User: The target is dephospho-CoA kinase from Leptospira.

Target sequence: MAWKEDRKYLLGITGSIGSGKSTVTRLFAELGAFRINSDEIAKRFTDPDSPIKEELKSIFGKEIFDKEGAPIKTKIAELAFANPDLLKAMNQLIHPLVRKEFKRQYEDAPQDKIIAWEVPLLFETDAHTLCDGKLCVTTDQKSAWERVEKRGGMSREDFERRTAAQMDLEKKKALSDFVITNDNSIEELKKQIKSVYETILATAKGSV

Starting minibinder: MTLLEKMQDKVLEAAAKYPADFKKFFKELGKLIEEAEKEAKGNEELIEKIKHYFYDVAIEVIQKLLMTKPFSKNYN

Structure prediction before any mutation:
Amino acid sequence: MAWKEDRKYLLGITGSIGSGKSTVTRLFAELGAFRINSDEIAKRFTDPDSPIKEELKSIFGKEIFDKEGAPIKTKIAELAFANPDLLKAMNQLIHPLVRKEFKRQYEDAPQDKIIAWEVPLLFETDAHTLCDGKLCVTTDQKSAWERVEKRGGMSREDFERRTAAQMDLEKKKALSDFVITNDNSIEELKKQIKSVYETILATAKGSV
Amino acid sequence: MTLLEKMQDKVLEAAAKYPADFKKFFKELGKLIEEAEKEAKGNEELIEKIKHYFYDVAIEVIQKLLMTKPFSKNYN
Repeated sequence: MAWKEDRKYLLGITGSIGSGKSTVTRLFAELGAFRINSDEIAKRFTDPDSPIKEELKSIFGKEIFDKEGAPIKTKIAELAFANPDLLKAMNQLIHPLVRKEFKRQYEDAPQDKIIAWEVPLLFETDAHTLCDGKLCVTTDQKSAWERVEKRGGMSREDFERRTAAQMDLEKKKALSDFVITNDNSIEELKKQIKSVYETILATAKGSV
Repeated sequence: MTLLEKMQDKVLEAAAKYPADFKKFFKELGKLIEEAEKEAKGNEELIEKIKHYFYDVAIEVIQKLLMTKPFSKNYN
């Protein structure tokens, strides 16, 4: 792609619910990687302080805002479901903004740093084709539930439903260049992450 | 299995089946809303609870695709 002509190593990081993707990404950053979180980039546009409220109002009408002026996400979803042209208009509005912000963060990353890119649909879309490396974070279901439970906001039953519905973990592992298991101590996790980081650095130096 | 639990299973299965295809997901969502309305037999509180869950799942699908679709070959 044209925006990757000044190439930096882009590591795509994915994993199942409760696998600890955010912890893995943070530990890469502690070793010197530059973090990009696409989830955070996209969420800004429907947040209470969204920079595109007038554009959203033009698409969906004023009824998608509560009395405090914050977008009502479920109302947006309901209207987009009822009229797919509204969803198309929202995508045409937001997609270029997401690309621009990602490109800005990518260009801000120091040339000699690995970019740790946390992306939720890495393999379910063609986002993986942008990556120089792909990493899957795995965990057992007990460990995953413990993390989700600590975070709050999801019942055990809903966690089990969502886990059962996800893409087959074996397929994600087979598509990945690296697999990290987050079932043990933080020290074991750090050891695996350091090993992956050093492998990538050796590969990048050899490619120069 | 309650009607709510049944519908929660079905909408998550639909989202997982079509993780990158809004059209197919929304088509399935419409079928599930019709099913829920018939099976709830006028229980408006239950219907609203089911629809709320459905739209929560729909916004998750929309948000995930906002994060990744901009990099698709078929962006236009």

Every structure and outcome here reflects how a prediction model sees the interface, and none comes from a lab measurement. What does F22L do in the binder?

Reply: It brings a large predicted gain, and this design becomes the incumbent, the one to build on and beat. Both side chains rest against target L87 from the binder's second helix. The smaller leucine may fit there more comfortably than a rigid ring, though the unchanged contact doesn't explain so large an effect.

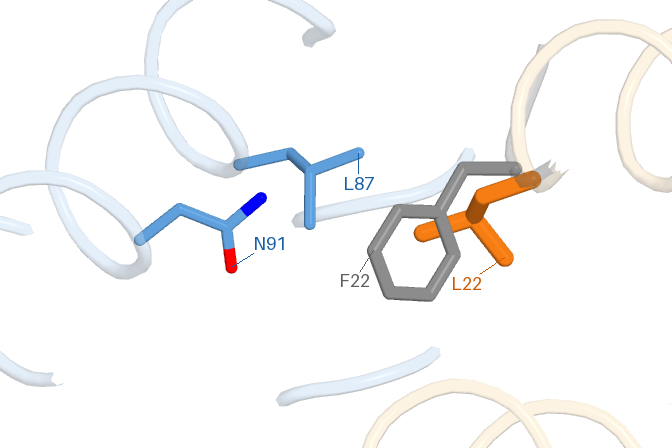
F22L near target L87 and N91, with the old side chain gray, the new one orange and target residues blue. Only one of the repeated predictions is pictured each time, with dashes for its possible hydrogen bonds; the text counts only contacts that most of the models share.

User: What about I33L, farther along that helix?

Reply: It underperforms in silico, so I33 stays. Either isomer meets target F81, but binder M67 loses touch with target D39 and A42. The different branching may alter how the binder sits.

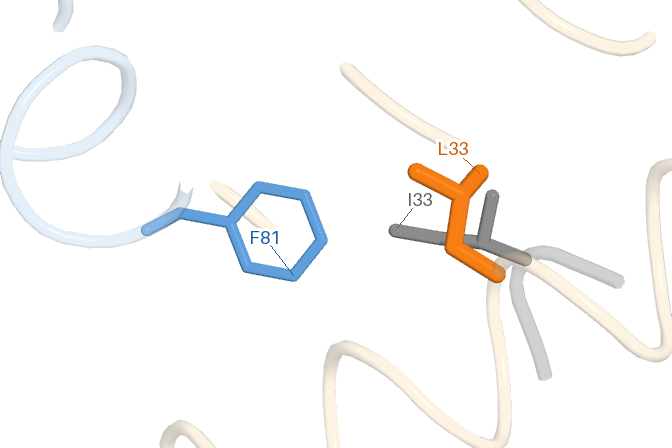
I33L beside target F81.

User: How does L29R/N76S fare?

Reply: The pair comes out far behind in the prediction and is dropped. Binder L29 lies against target F81, which arginine only grazes, and binder L22 loses target L87. Position 76 has no lasting contact either way. Putting a charge on a hydrophobic patch is the likelier cause, but the substitutions aren't separated.

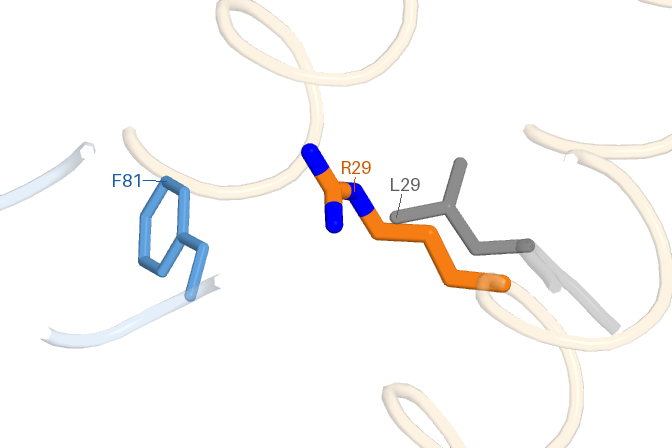
L29R beside target F81.

User: And L66G, in the third helix?

Reply: This is predicted to diminish binding, so L66 remains. Leucine leans on target I94, whereas glycine merely skims target H95 and V98. Removing the side chain probably leaves a gap, and glycine may also loosen the helix.

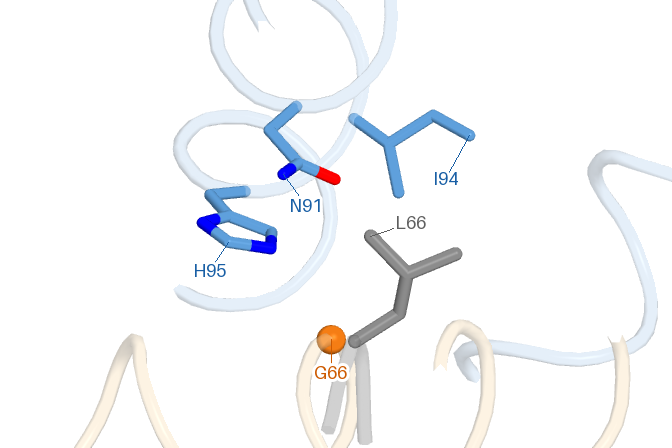
L66G with target N91, I94 and H95.

User: What happens with A16M, in the first helix?

Reply: The prediction is essentially unchanged, and the incumbent stands. Methionine keeps alanine's contact with target A165 and extends to Q166, a reach that apparently adds little.

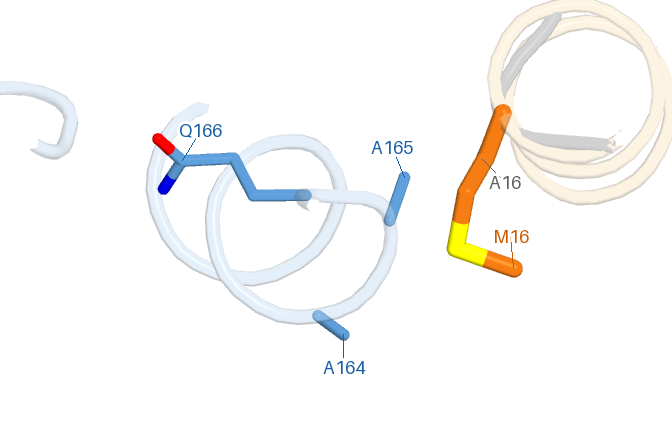
A16M near target A164, A165 and Q166.

User: What does Q63I do?

Reply: It causes a large predicted loss and is set aside. Glutamine, in the third helix, only brushes target T46 and K73. Isoleucine settles against target A42 and I94, and the whole binder shifts, with its Q8 and D9 losing their hold on target R161. New contacts form elsewhere, but they seem a poor exchange for the original seating.

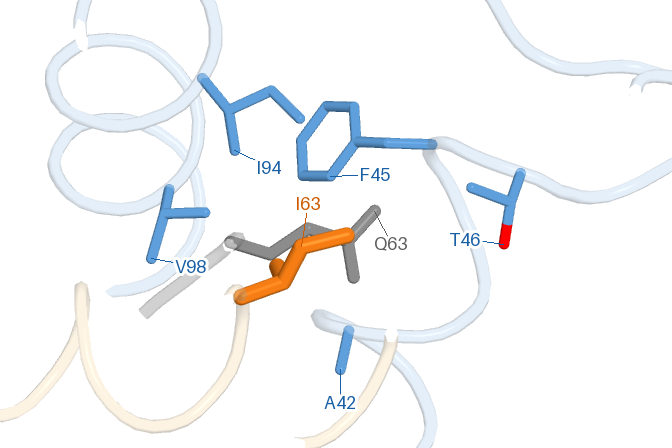
Q63I, with the old binder laid onto the new pose, among target A42, F45, T46, I94 and V98.

User: How about E5Q/P19H?

Reply: This design underperforms the incumbent in silico and isn't kept. Binder E5 scarcely reaches target R161, while Q5 hydrogen-bonds to target E157. In the loop, histidine retains proline's contact with target E124, bonds to its backbone and adds target L121. These richer contacts don't explain the loss, and neither substitution can be blamed alone.

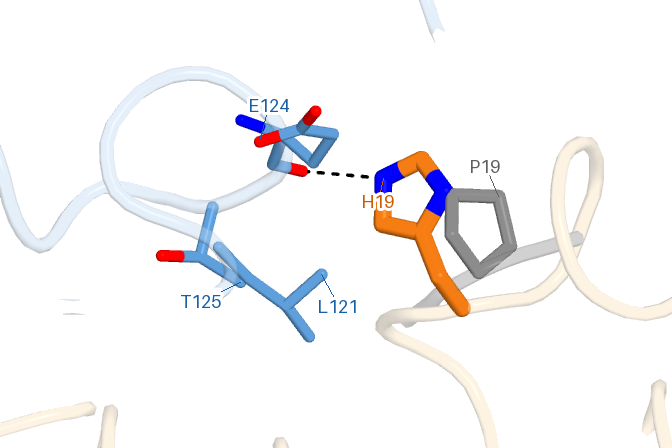
P19H with target L121, E124 and T125.

User: And Y55W?

Reply: A predicted loss, so Y55 stays. Both rings lie against target T74, A77, E78 and F81 from the third helix. The contacts offer no explanation, though the bulkier tryptophan may fit that surface less well.

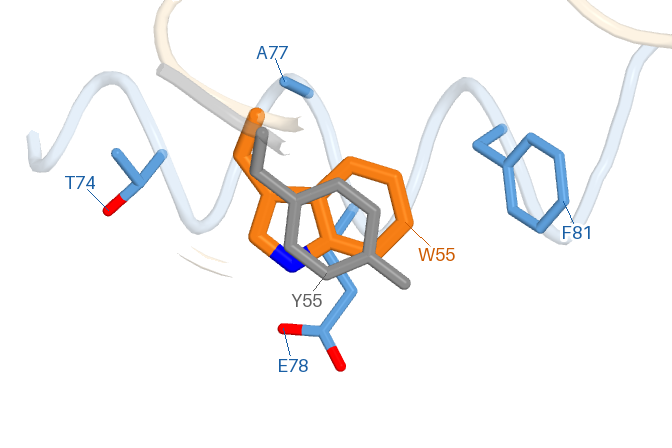
Y55W against target T74, A77, E78 and F81.

User: What comes of F26A/K69Y?

Reply: It finishes level in the prediction, leaving the incumbent in place. Shrinking binder F26 gives up target A80 and L87 while keeping F81. Binder K69 hardly meets target H95, whereas Y69 bonds to it through the backbone, hydrogen-bonds to target D126 and touches A127. A loss at one site may offset a gain at the other.

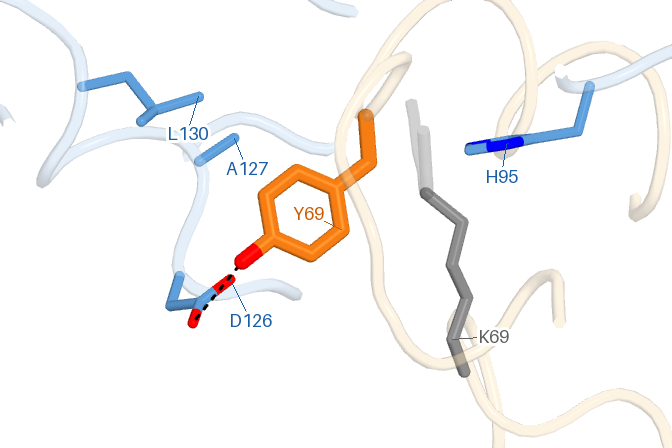
K69Y with target H95, D126, A127 and L130.

User: What about A16Y?

Reply: There is no clear predicted change, and A16 is retained. Tyrosine spans target R162, A165 and Q166, where alanine meets only A165. As with methionine, there seems to be room for bulk but little reward.

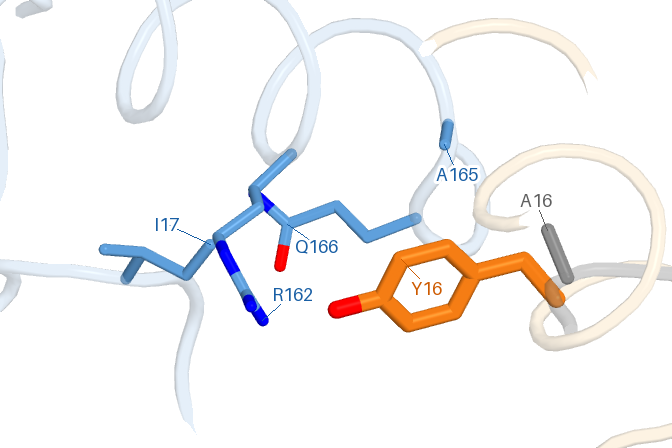
A16Y near target I17, R162, A165 and Q166.

User: How does L22S do?

Reply: It comes out behind in the prediction, so leucine stays. Serine all but loses the contact with target L87. Taken with the phenylalanine result, this suggests the site prefers a medium-sized hydrophobic side chain.

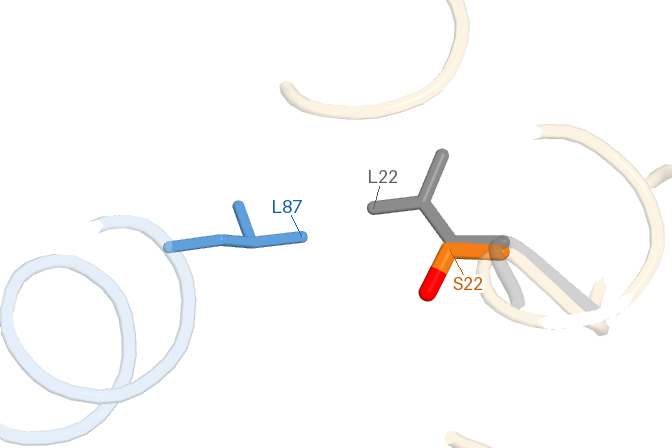
L22S beside target L87.

User: And P19N/F71M?

Reply: Together they are predicted to diminish binding, and neither is kept. Asparagine adds target L121 to proline's contact with E124. At the end of the third helix, methionine still meets target F102 but trades W117 for L130. Losing a ring between two aromatic neighbors could be the cost, although the loop substitution may also matter.

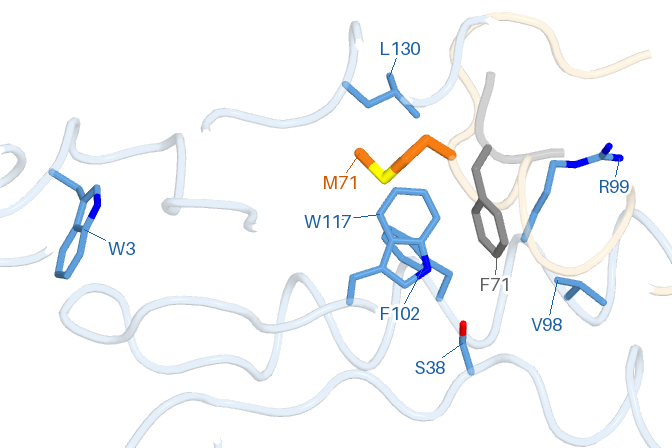
F71M among target residues including F102, W117 and L130.

User: What does L65N/M67A do?

Reply: It outperforms the incumbent in silico, and both substitutions carry forward alongside F22L. Binder L65 presses on target L121, while asparagine only grazes L121 and H95. Alanine keeps methionine's contacts with target S38, D39 and P120 but releases A42. Binder Q63 and T68 gain hydrogen bonds to the backbones of target D39 and P120, respectively. Less bulk may let the third helix settle closer, though the credit belongs to the pair.

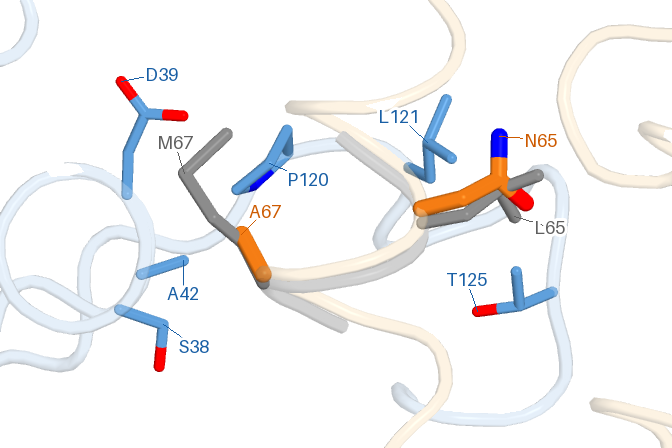
L65N/M67A with target S38, D39, A42, P120, L121 and T125.

User: How about I59F?

Reply: This is predicted to boost binding and joins the incumbent. Isoleucine touches target K73 and T74, whereas phenylalanine reaches target T46, K73, I76 and A77. Nearby on the third helix, binder H52 and Y55 pick up target T74. The ring probably fills a hollow that isoleucine leaves partly empty.

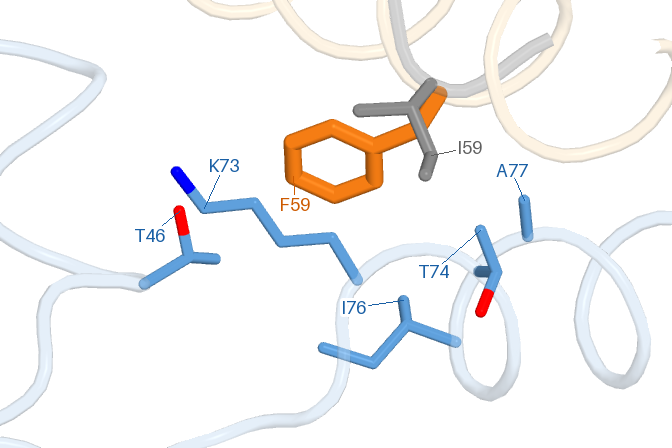
I59F among target T46, K73, T74, I76 and A77.

User: What happens with D9K/T68S?

Reply: The prediction is about even, so the incumbent holds. Lysine forfeits binder D9's salt bridge with target R161. Serine gives up threonine's contacts with target V119 and P120 but forms hydrogen bonds with target L121 and T125. Either the salt bridge is dispensable or the rearranged contacts compensate.

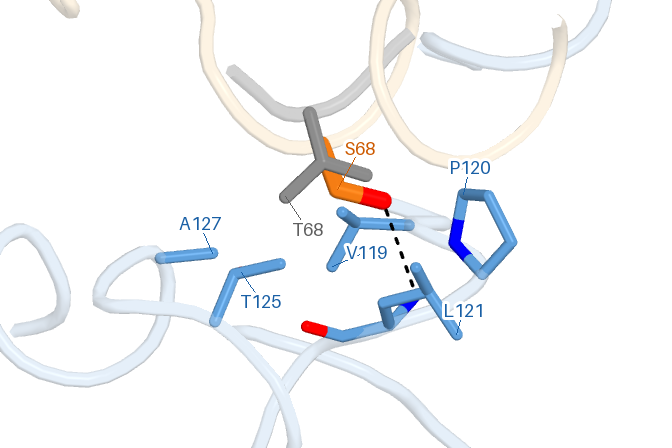
T68S with target V119, P120, L121, T125 and A127.

User: And V57R/K64Q?

Reply: It roughly ties in silico and isn't adopted. Binder V57 hardly reaches target R162, while arginine lies against it, so added contact may balance repulsion between like charges. Glutamine preserves lysine's contacts with target P120 and L121, suggesting that the charge there matters little.

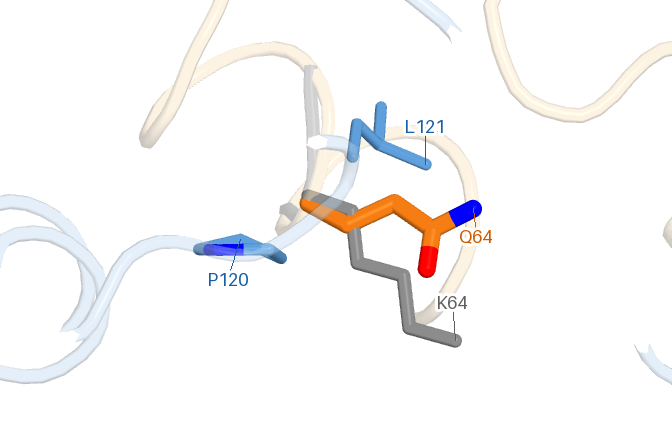
K64Q beside target P120 and L121.

User: How does L22I/T68V fare?

Reply: Predicted binding stays about the same, and the incumbent is kept. Isoleucine meets target L87 as leucine does, consistent with a preference for medium aliphatic side chains. Valine holds target V119, L121 and T125 but lacks threonine's contact and hydrogen bond with P120, which appear nonessential in this pairing.

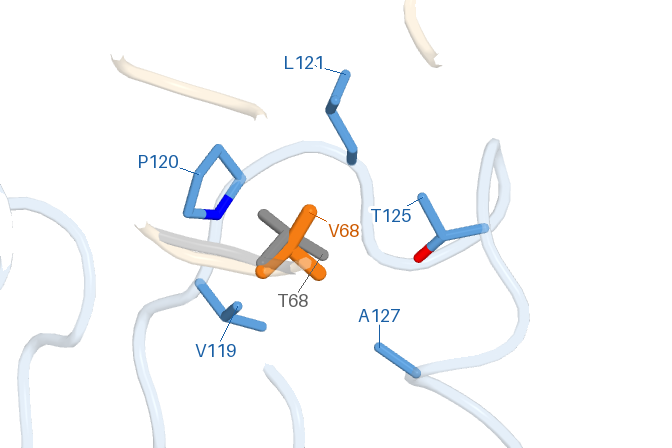
T68V with target V119, P120, L121, T125 and A127.

User: What about E60W?

Reply: Neither a gain nor a loss is predicted, so E60 stays. Its salt bridge with target R162 gives way to tryptophan resting on that arginine, while binder D56 forms a replacement bridge. That exchange may account for the tie.

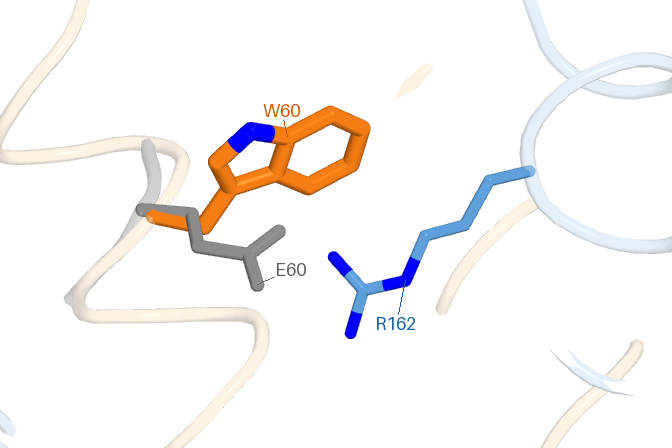
E60W beside target R162.

User: Which design is best overall, and what does this target want from a binder?

Reply: The best is F22L/I59F/L65N/M67A, which comes out far ahead of the start in the prediction and has a confidently modelled interface.

Its sequence: MTLLEKMQDKVLEAAAKYPADLKKFFKELGKLIEEAEKEAKGNEELIEKIKHYFYDVAFEVIQKNLATKPFSKNYN

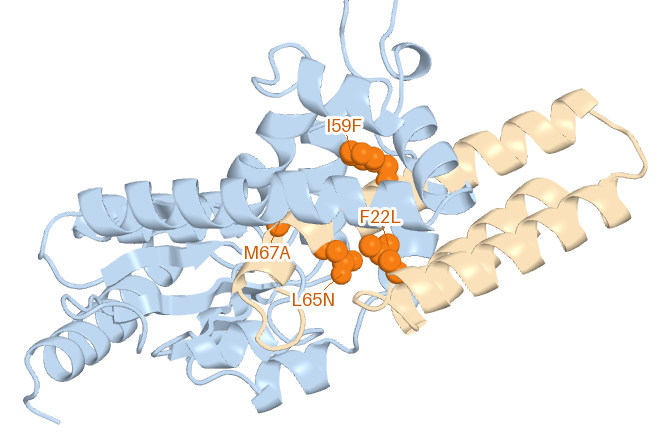
The whole final complex, with the target pale blue, the binder pale orange and the side chains of F22L/I59F/L65N/M67A as orange spheres.

The predictions favor well-fitted hydrophobic side chains along the target's helices. On the binder, that means leucine or perhaps isoleucine at 22 against target L87, L29 and I33 against target F81, and L66 against target I94. They also favor rings at three binder positions: Y55 along target T74 to F81, F59 between target T46 and A77, and probably F71 beside target F102 and W117.

Polar and small residues seem to help seat the third helix. The favored arrangement pairs binder N65 with A67 and keeps Q63, which ends up hydrogen-bonded to target D39. Binder Q8, D9 and E60 engage target R161 and R162, although either salt bridge appears replaceable. Binder position 16 tolerates bulk, and 64 and 68 accept modest changes in the pairs examined.

The predictions argue against phenylalanine or serine at binder position 22, leucine at 33, tryptophan at 55, glycine at 66 and especially isoleucine at 63, and probably against arginine at 29. They favor side chains that fit without dislodging the binder over those that simply touch more of the target.